# Tuning a helical minibinder against bacteriophage replication gene A protein

The target is bacteriophage replication gene A protein (GPA) from Hyphomicrobiales, possibly a single domain of it: MDQWQFTRFVTLATNDPALASAQLPTSRLPYGVLRQRLRAWDARINHAILGKFWARLDADRIWAFYFLEKPHSNPHWHGLIRFFPVDNMSFADQEQILDTSAEKLWKELVPSGTVDVTPITRQRGVIEYVSKMLGFELSYEHFVTPDELKLG

The starting binder has 93 residues: SLPTSEELQAMWDEVFNKYKVVSHELAKVKARLEEVIDELEAKGYKDKKLKKEEKRLKKKIKKLQKEFGALLIRDLSLTEMWMEAAEREAREQ

Predicted structure:
């Protein structure tokens, strides 16, 4: 089997009450700002892995999806990340780039933010978490899919 | 009898093909919804045609998110089974 397993679970916390209560002219929940920060972080991670031409390497970008939690108090993203083959770089090398860069890159976007990166060693626990989240009736603002971060 | 890693790979490939299609369509519909919401806000939410489109797009997104979620659970389940099969096959060699 190719390396299509999700191997990292990430938590990107904002720790910024202003992002929970931000009122842009859109009158929407702060989803737009939160999603913009996530898209920027995803782009910076892919740039770190793939190099300066990363945007042309669409098939090599990480395959990830995210759930938004605590949107009104302490917004944070929980995500599952899967890596693809990249020339001259092992999966372990890609994972190390994520593990060591994730928080630094998030803090550049959200200065108060913190990141936890956890190896996925037991798929059953991930299945249980995802099943629980999908059991809620998720609004379109609380679930971000892989192609969504690729568009734009 | 327990499935082989090769059989599980084939099942996973089928799921992933569907997964890519649903993920792509979901992303397109969400992008269109954002455009519709932006235009409605510019018009003070007074355009009946755009409000109908907003409602239709939200319904479509709800359906696609449910479909993507089901495929995601199947992806994770097949991945776990594949790892078990690969480990079992390695012990038999």
């Amino acid at each position: 089997m190719d390396q299509w397993q999700f191997t990292r679970f990430v938590t990107l916390a904002t720790n910024d009450p202003a992002l929970a209560s931000a009122q842009l002219p859109t009158s929407r929940l702060p989803y737009g700002v939160l999603r913009q920060r996530l898209r920027a972080w995803d782009a910076r991670i892919n740039h770190a892995i793939l190099g300066k031409f990363w945007a042309r390497l669409d098939a090599d970008r990480i395959w990830a999806f995210y759930f938004l939690e605590k949107p009104h108090s302490n917004p944070h993203w929980h995500g599952l990340i899967r890596f693809f083959p990249v020339d001259n770089m092992s999966f372990a090398d890609q994972e190390q780039i994520l593990d060591t860069s994730a928080e630094k890159l998030w803090k550049e976007l959200v200065p108060s933010g913190t990141v936890d990166v956890t190896p996925i060693t037991r798929q059953r626990g991930v299945i249980e978490y995802v099943s629980k989240m999908l059991g809620f009736e998720l609004s379109y603002e609380h679930f971000v899919t892989p192609d969504e971060l690729k568009l734009g | 009898s327990l499935p082989t890693s090769e059989e599980l790979q084939a099942m996973w490939d089928e799921v992933f093909n569907k997964y890519k299609v649903v993920s792509h369509e979901l992303a397109k519909v969400k992008a269109r919804l954002e455009e519709v919401i932006d235009e409605l806000e510019a018009k003070g939410y007074k355009d009946k045609k755009l409000k109908k489109e907003e409602k239709r797009l939200k319904k479509k997104i709800k359906k696609l998110q449910k479909e993507f979620g089901a495929l995601l659970i199947r992806d994770l389940s097949l991945t776990e089974m594949w790892m078990e099969a690969a480990e079992r096959e390695a012990r038999e060699q």

Two binder helices cover the site. Helix 1 runs from target W4 past W63 and D147 to R28, while helix 2 returns from target E137 across V130 to Q123. All structures and outcomes here are computed predictions, with no binding measurements behind them.

Each step makes substitutions in the parent, the best binder so far.

## 1. Does E41D improve binding, or is it a liability?

Prediction: Neither; it's about neutral. Both glutamate and the shorter aspartate form a salt bridge from helix 1 to target R28, so either length seems to serve. The parent keeps E41.

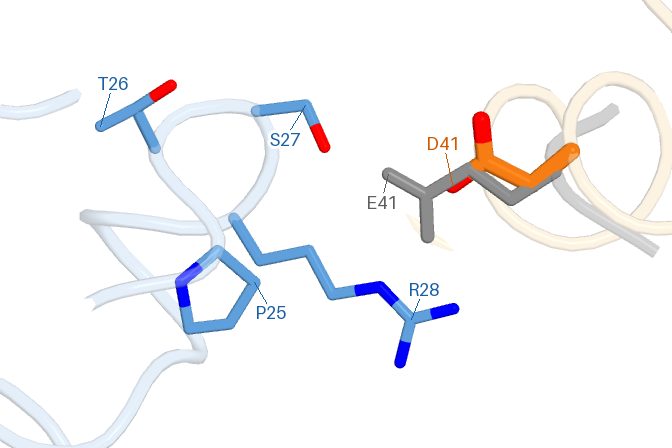
E41D beside target R28, with the old side chain gray, the new one orange and target residues blue. Only one of the repeated predictions is pictured each time, with dashes for its possible hydrogen bonds; the text follows the consensus of the predictions, so the two can differ.

## 2. Gain, loss or no change from Y19W?

Prediction: No real change. Y19, on helix 1, rests against target W63. The larger tryptophan also reaches target F6 and F65, but the contacts don't explain why that brings no benefit. Y19 stays.

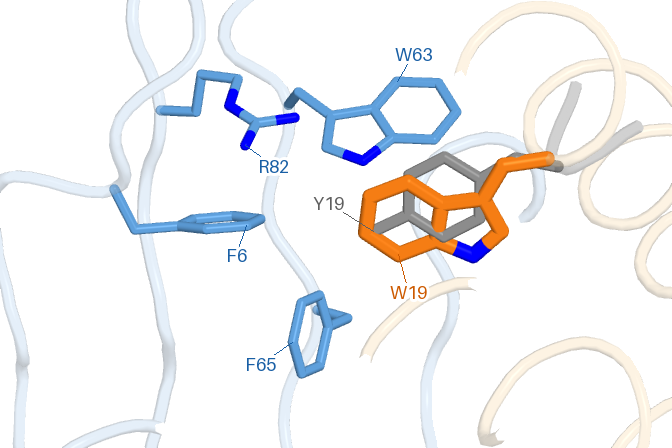
Y19W with target F6, W63 and F65.

## 3. With Q9L, would the binder hold the target more firmly?

Prediction: No, about as firmly as before. Q9, early in helix 1, has no lasting contact, whereas leucine leans on target W4. This hydrophobic patch may be too peripheral to matter, and the parent stands.

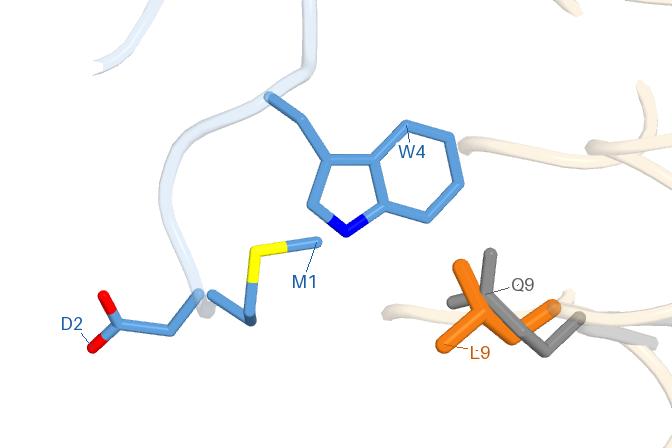
Q9L near target M1, D2 and W4.

## 4. Does A27N/K58I/Q65R/S77L hurt or help binding?

Prediction: It hurts. On helix 2, Q65 hydrogen-bonds to the backbone of target L138; arginine loses that bond and keeps only the packing on target F143. N27 trades target D147 for L151, I58 finds no steady partner, and L77 settles against target I127.

Binder H24 and K30 also lose a hydrogen bond each. The missing bonds may outweigh the new packing, though no single substitution can be blamed. All four are dropped.

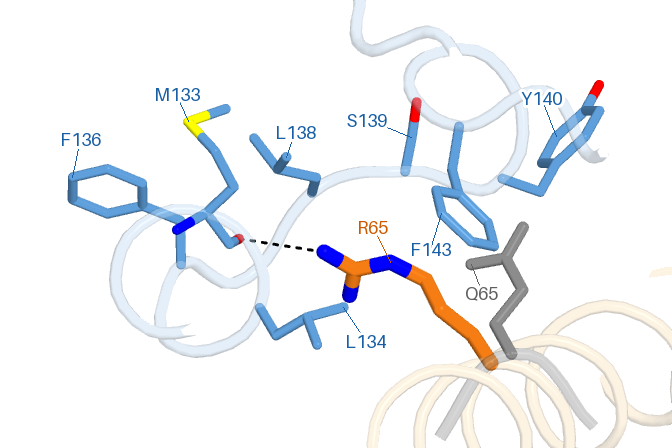
Q65R with target L138, Y140 and F143.

## 5. Should I prioritize K30R/E80P when choosing binders to make?

Prediction: No; binding falls. K30, on helix 1, bonds to the backbones of target Y140 and F143 and pairs with target E148. Arginine loses the F143 bond and brings its positive charge close to target R35.

On helix 2, P80 gives up a salt bridge to target R124, and proline tends to disrupt helices. Either substitution could be responsible, and neither is kept.

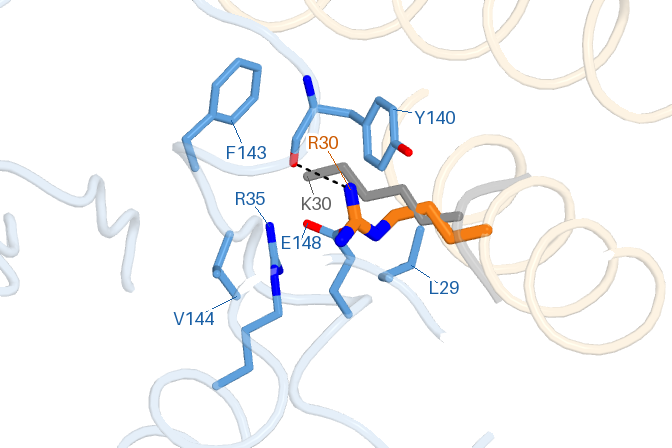
K30R among target R35, Y140, F143 and E148.

## 6. Up, down or flat: how does A27S/M83K affect binding?

Prediction: Flat. Serine, small like alanine, still fits against target D147 and E148. Late in helix 2, K83 exchanges methionine's packing on target Q5 for a hydrogen bond to the target T121 backbone. Binder D38 loses its salt bridge to target R28, so gains and losses may cancel. The parent is unchanged.

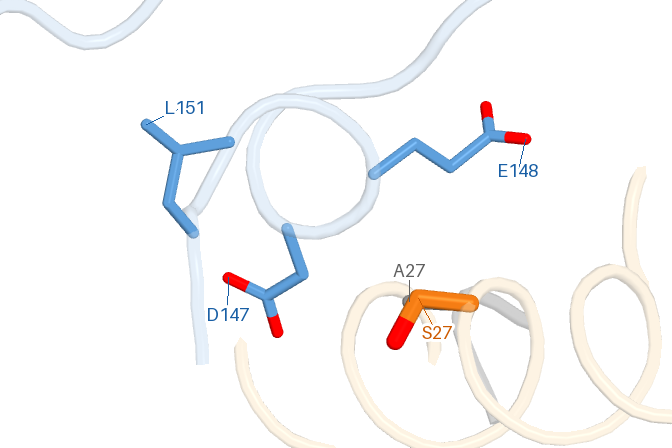
A27S next to target D147, E148 and L151.

## 7. Is F16Y/S23E/K30V/W82A an improvement or a liability?

Prediction: A major liability. V30 still touches target Y140, but valine cannot supply lysine's hydrogen bonds or salt bridge. E23 loses serine's bonds to target D147 and sets a like charge beside it. Y16 stays on target W63, and A82 contacts target W4 where tryptophan contacted M1.

Stripping polar bonds from helix 1 is a plausible cause, although this set cannot isolate it. None carries forward.

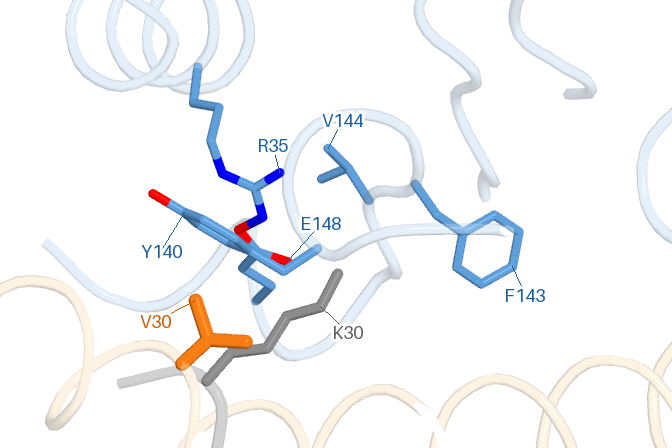
K30V with target Y140, F143 and E148.

## 8. Does A27F/E41Y/G69Q/L76F bring a gain, a loss or no change?

Prediction: A large loss. On helix 2, F76 gains target L80 but leaves V130, and binder I73 loses target V130 and S131. Q69 adds a bond to the target L134 backbone, F27 extends to target L151 and G152, and Y41 replaces the salt bridge to target R28 with packing.

All four side chains grow, so crowding may unseat the helices. The set is discarded.

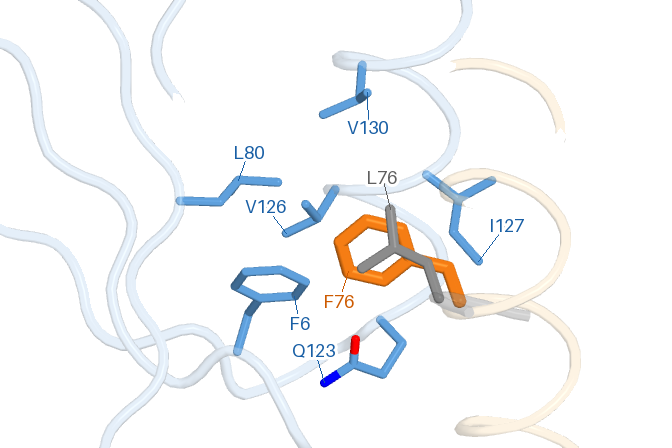
L76F among target F6, L80, V126, I127 and V130.

## 9. Would M83Q give the binder a firmer grip?

Prediction: Yes, firmer. Methionine lay against target Q5, while glutamine only grazes target Q5, T121, R122 and Q123. One helical turn away, binder E87 gains a salt bridge to target R122. The benefit may therefore be indirect, with glutamine letting the helix end settle by this polar loop. M83Q joins the parent.

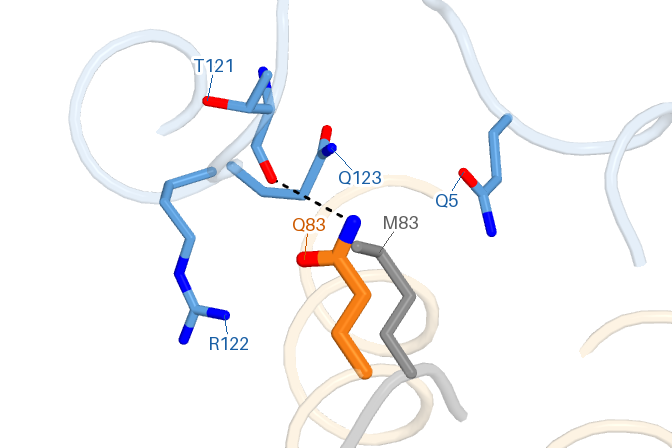
M83Q near target Q5, T121, R122 and Q123.

## 10. Will E80D/E84D help binding or hurt it?

Prediction: It helps. In this parent, E80 rests on target Q123 and E84 hardly reaches target R122. Each aspartate forms salt bridges with both target R122 and R124. D80 adds hydrogen bonds to those residues, and binder Q83 now bonds to R122.

The charge is unchanged, which suggests that shorter side chains position their carboxylates better. Both are kept, and they share the credit.

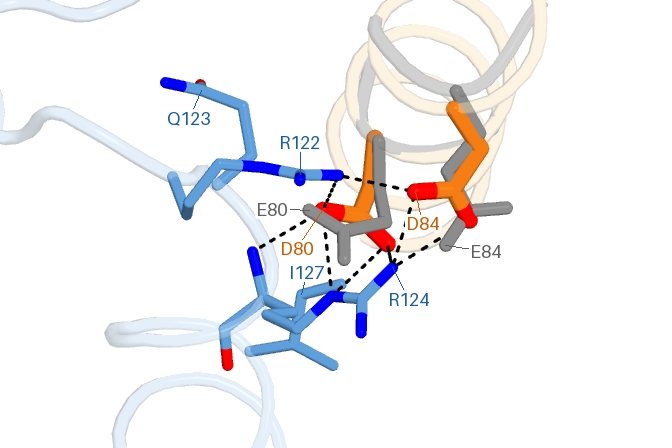
E80D/E84D facing target R122 and R124.

## 11. Does Y19A/S23D/I37L/T79V deserve priority?

Prediction: Yes; binding rises. D23 keeps serine's bond to the target D147 backbone and adds one to target T145, despite the nearby like charge. A19 gives up target W63. L37 shifts from target P30 to R28, which also regains its salt bridge with binder D38. V79 adds target W4 to threonine's contacts with Q5 and Q123.

Aspartate bonds where the longer glutamate of step 7 did not, but its own contribution is untested. All four enter the parent.

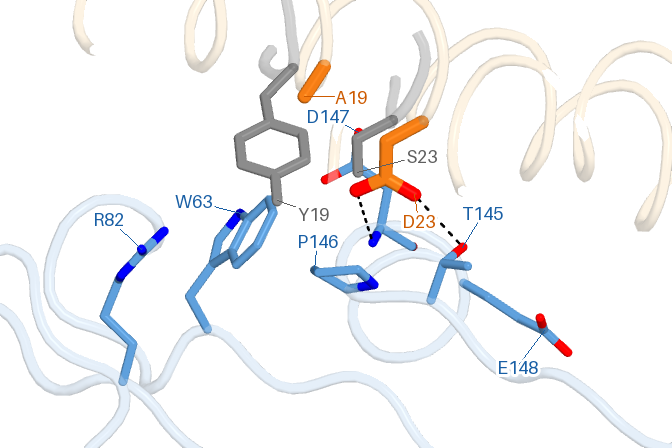
S23D and Y19A with target W63, T145, P146 and D147.

## 12. Does K30F/L37F/Q65E/D84W send binding up, down or leave it flat?

Prediction: Down. F30 lies against target L29, R35 and E148 without any of lysine's polar bonds. E65 loses the bond to the target L138 backbone, as expected of a side chain with no hydrogen to donate. W84 abandons target R122 and R124, while F37 adds target L29.

The extra packing apparently cannot replace these polar contacts, and the parent stands.

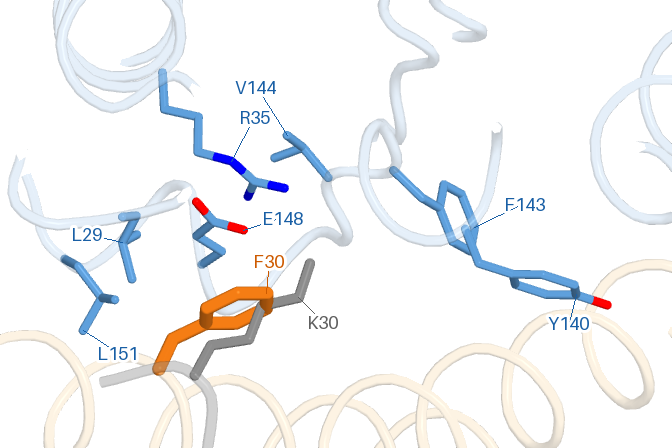
K30F among target L29, R35, Y140 and E148.

## 13. Does K28D improve binding or set it back?

Prediction: Neither. Binder K28, on helix 1, only brushes target L151, and aspartate makes no lasting contact. Reversing the charge probably matters little at the rim of the interface. K28 stays.

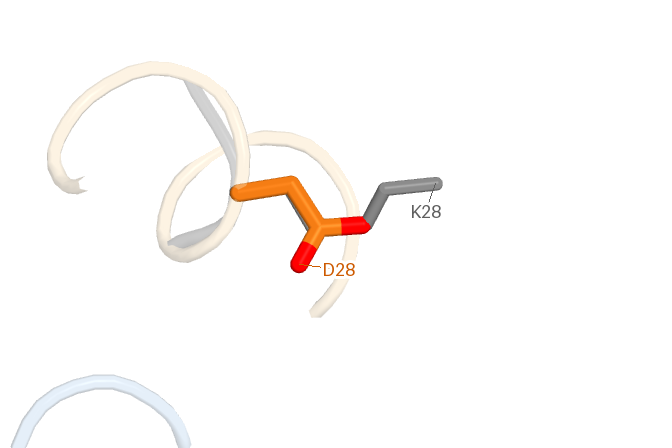
K28D, with no target residue close enough to draw.

## 14. Gain, loss or no change with L8D?

Prediction: Essentially no change. L8, early in helix 1, skims target W4, and aspartate loses that touch. Binder Q9 and V79 also leave W4, while binder W12 picks up target Q3 and Q5, perhaps in compensation. L8 is retained.

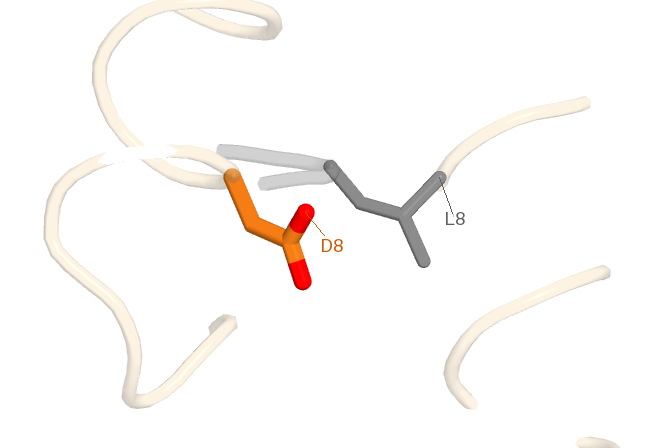
L8D, with no target residue within drawing range.

## 15. With W12R/Q83K, would the binder hold on more firmly?

Prediction: No, far less firmly. W12, on helix 1, nestles against target M1, W4 and R82, whereas arginine makes only glancing contacts. K83 loses glutamine's bonds to target T121 and R122, and the binder shifts on the target.

Lysine at 83 was tolerated in step 6, which casts suspicion on W12R. That parent lacked Q83's bonds, however, so either could matter. Neither is kept.

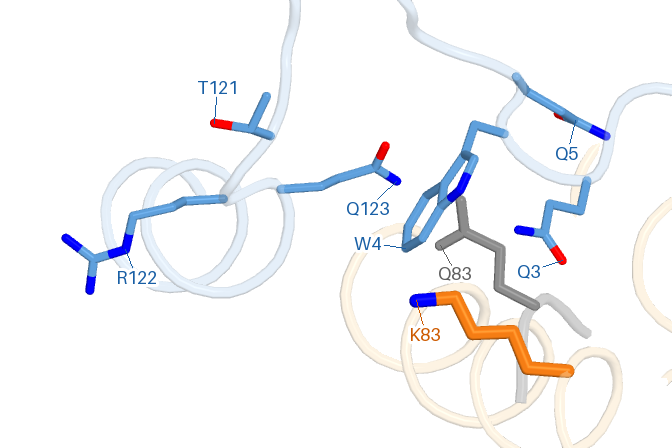
Q83K with target Q5, T121 and R122.

## What this target wants

The best design comes from step 11 and carries Y19A/S23D/I37L/T79V/E80D/M83Q/E84D: SLPTSEELQAMWDEVFNKAKVVDHELAKVKARLEEVLDELEAKGYKDKKLKKEEKRLKKKIKKLQKEFGALLIRDLSLVDMWQDAAEREAREQ

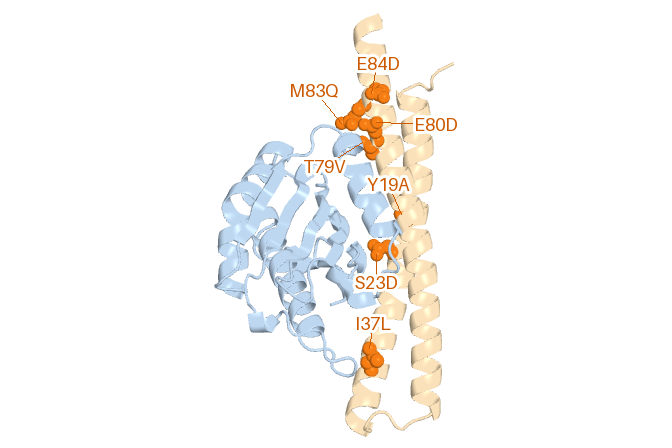
The final complex, with the target pale blue, the binder pale orange and side chains that differ from the start as orange spheres.

This design is predicted to bind far better than the start, with a confidently modelled interface.

The predictions favor an acidic end to helix 2, with D80, D84 and E87 meeting the target's R122/R124 pair and neutral, polar Q83 among them. They also favor hydrogen-bond donors facing the target backbone: K30 for target Y140 and F143, and Q65 for target L138. Every set that replaced either donor fared worse, though neither was changed alone.

Hydrophobic contact comes from binder W12 by target W4, F16, F68 and L72 around target W63, and I73 and L76 over target V130. Short side chains suit positions 23 and 27, beside target D147. Binder positions 8, 9, 19, 28 and 41 look tolerant.

The predictions argue against trading polar bonds for bulk, crowding positions 27, 69 and 76 together, putting proline at 80, or placing positive charges at both 12 and 83.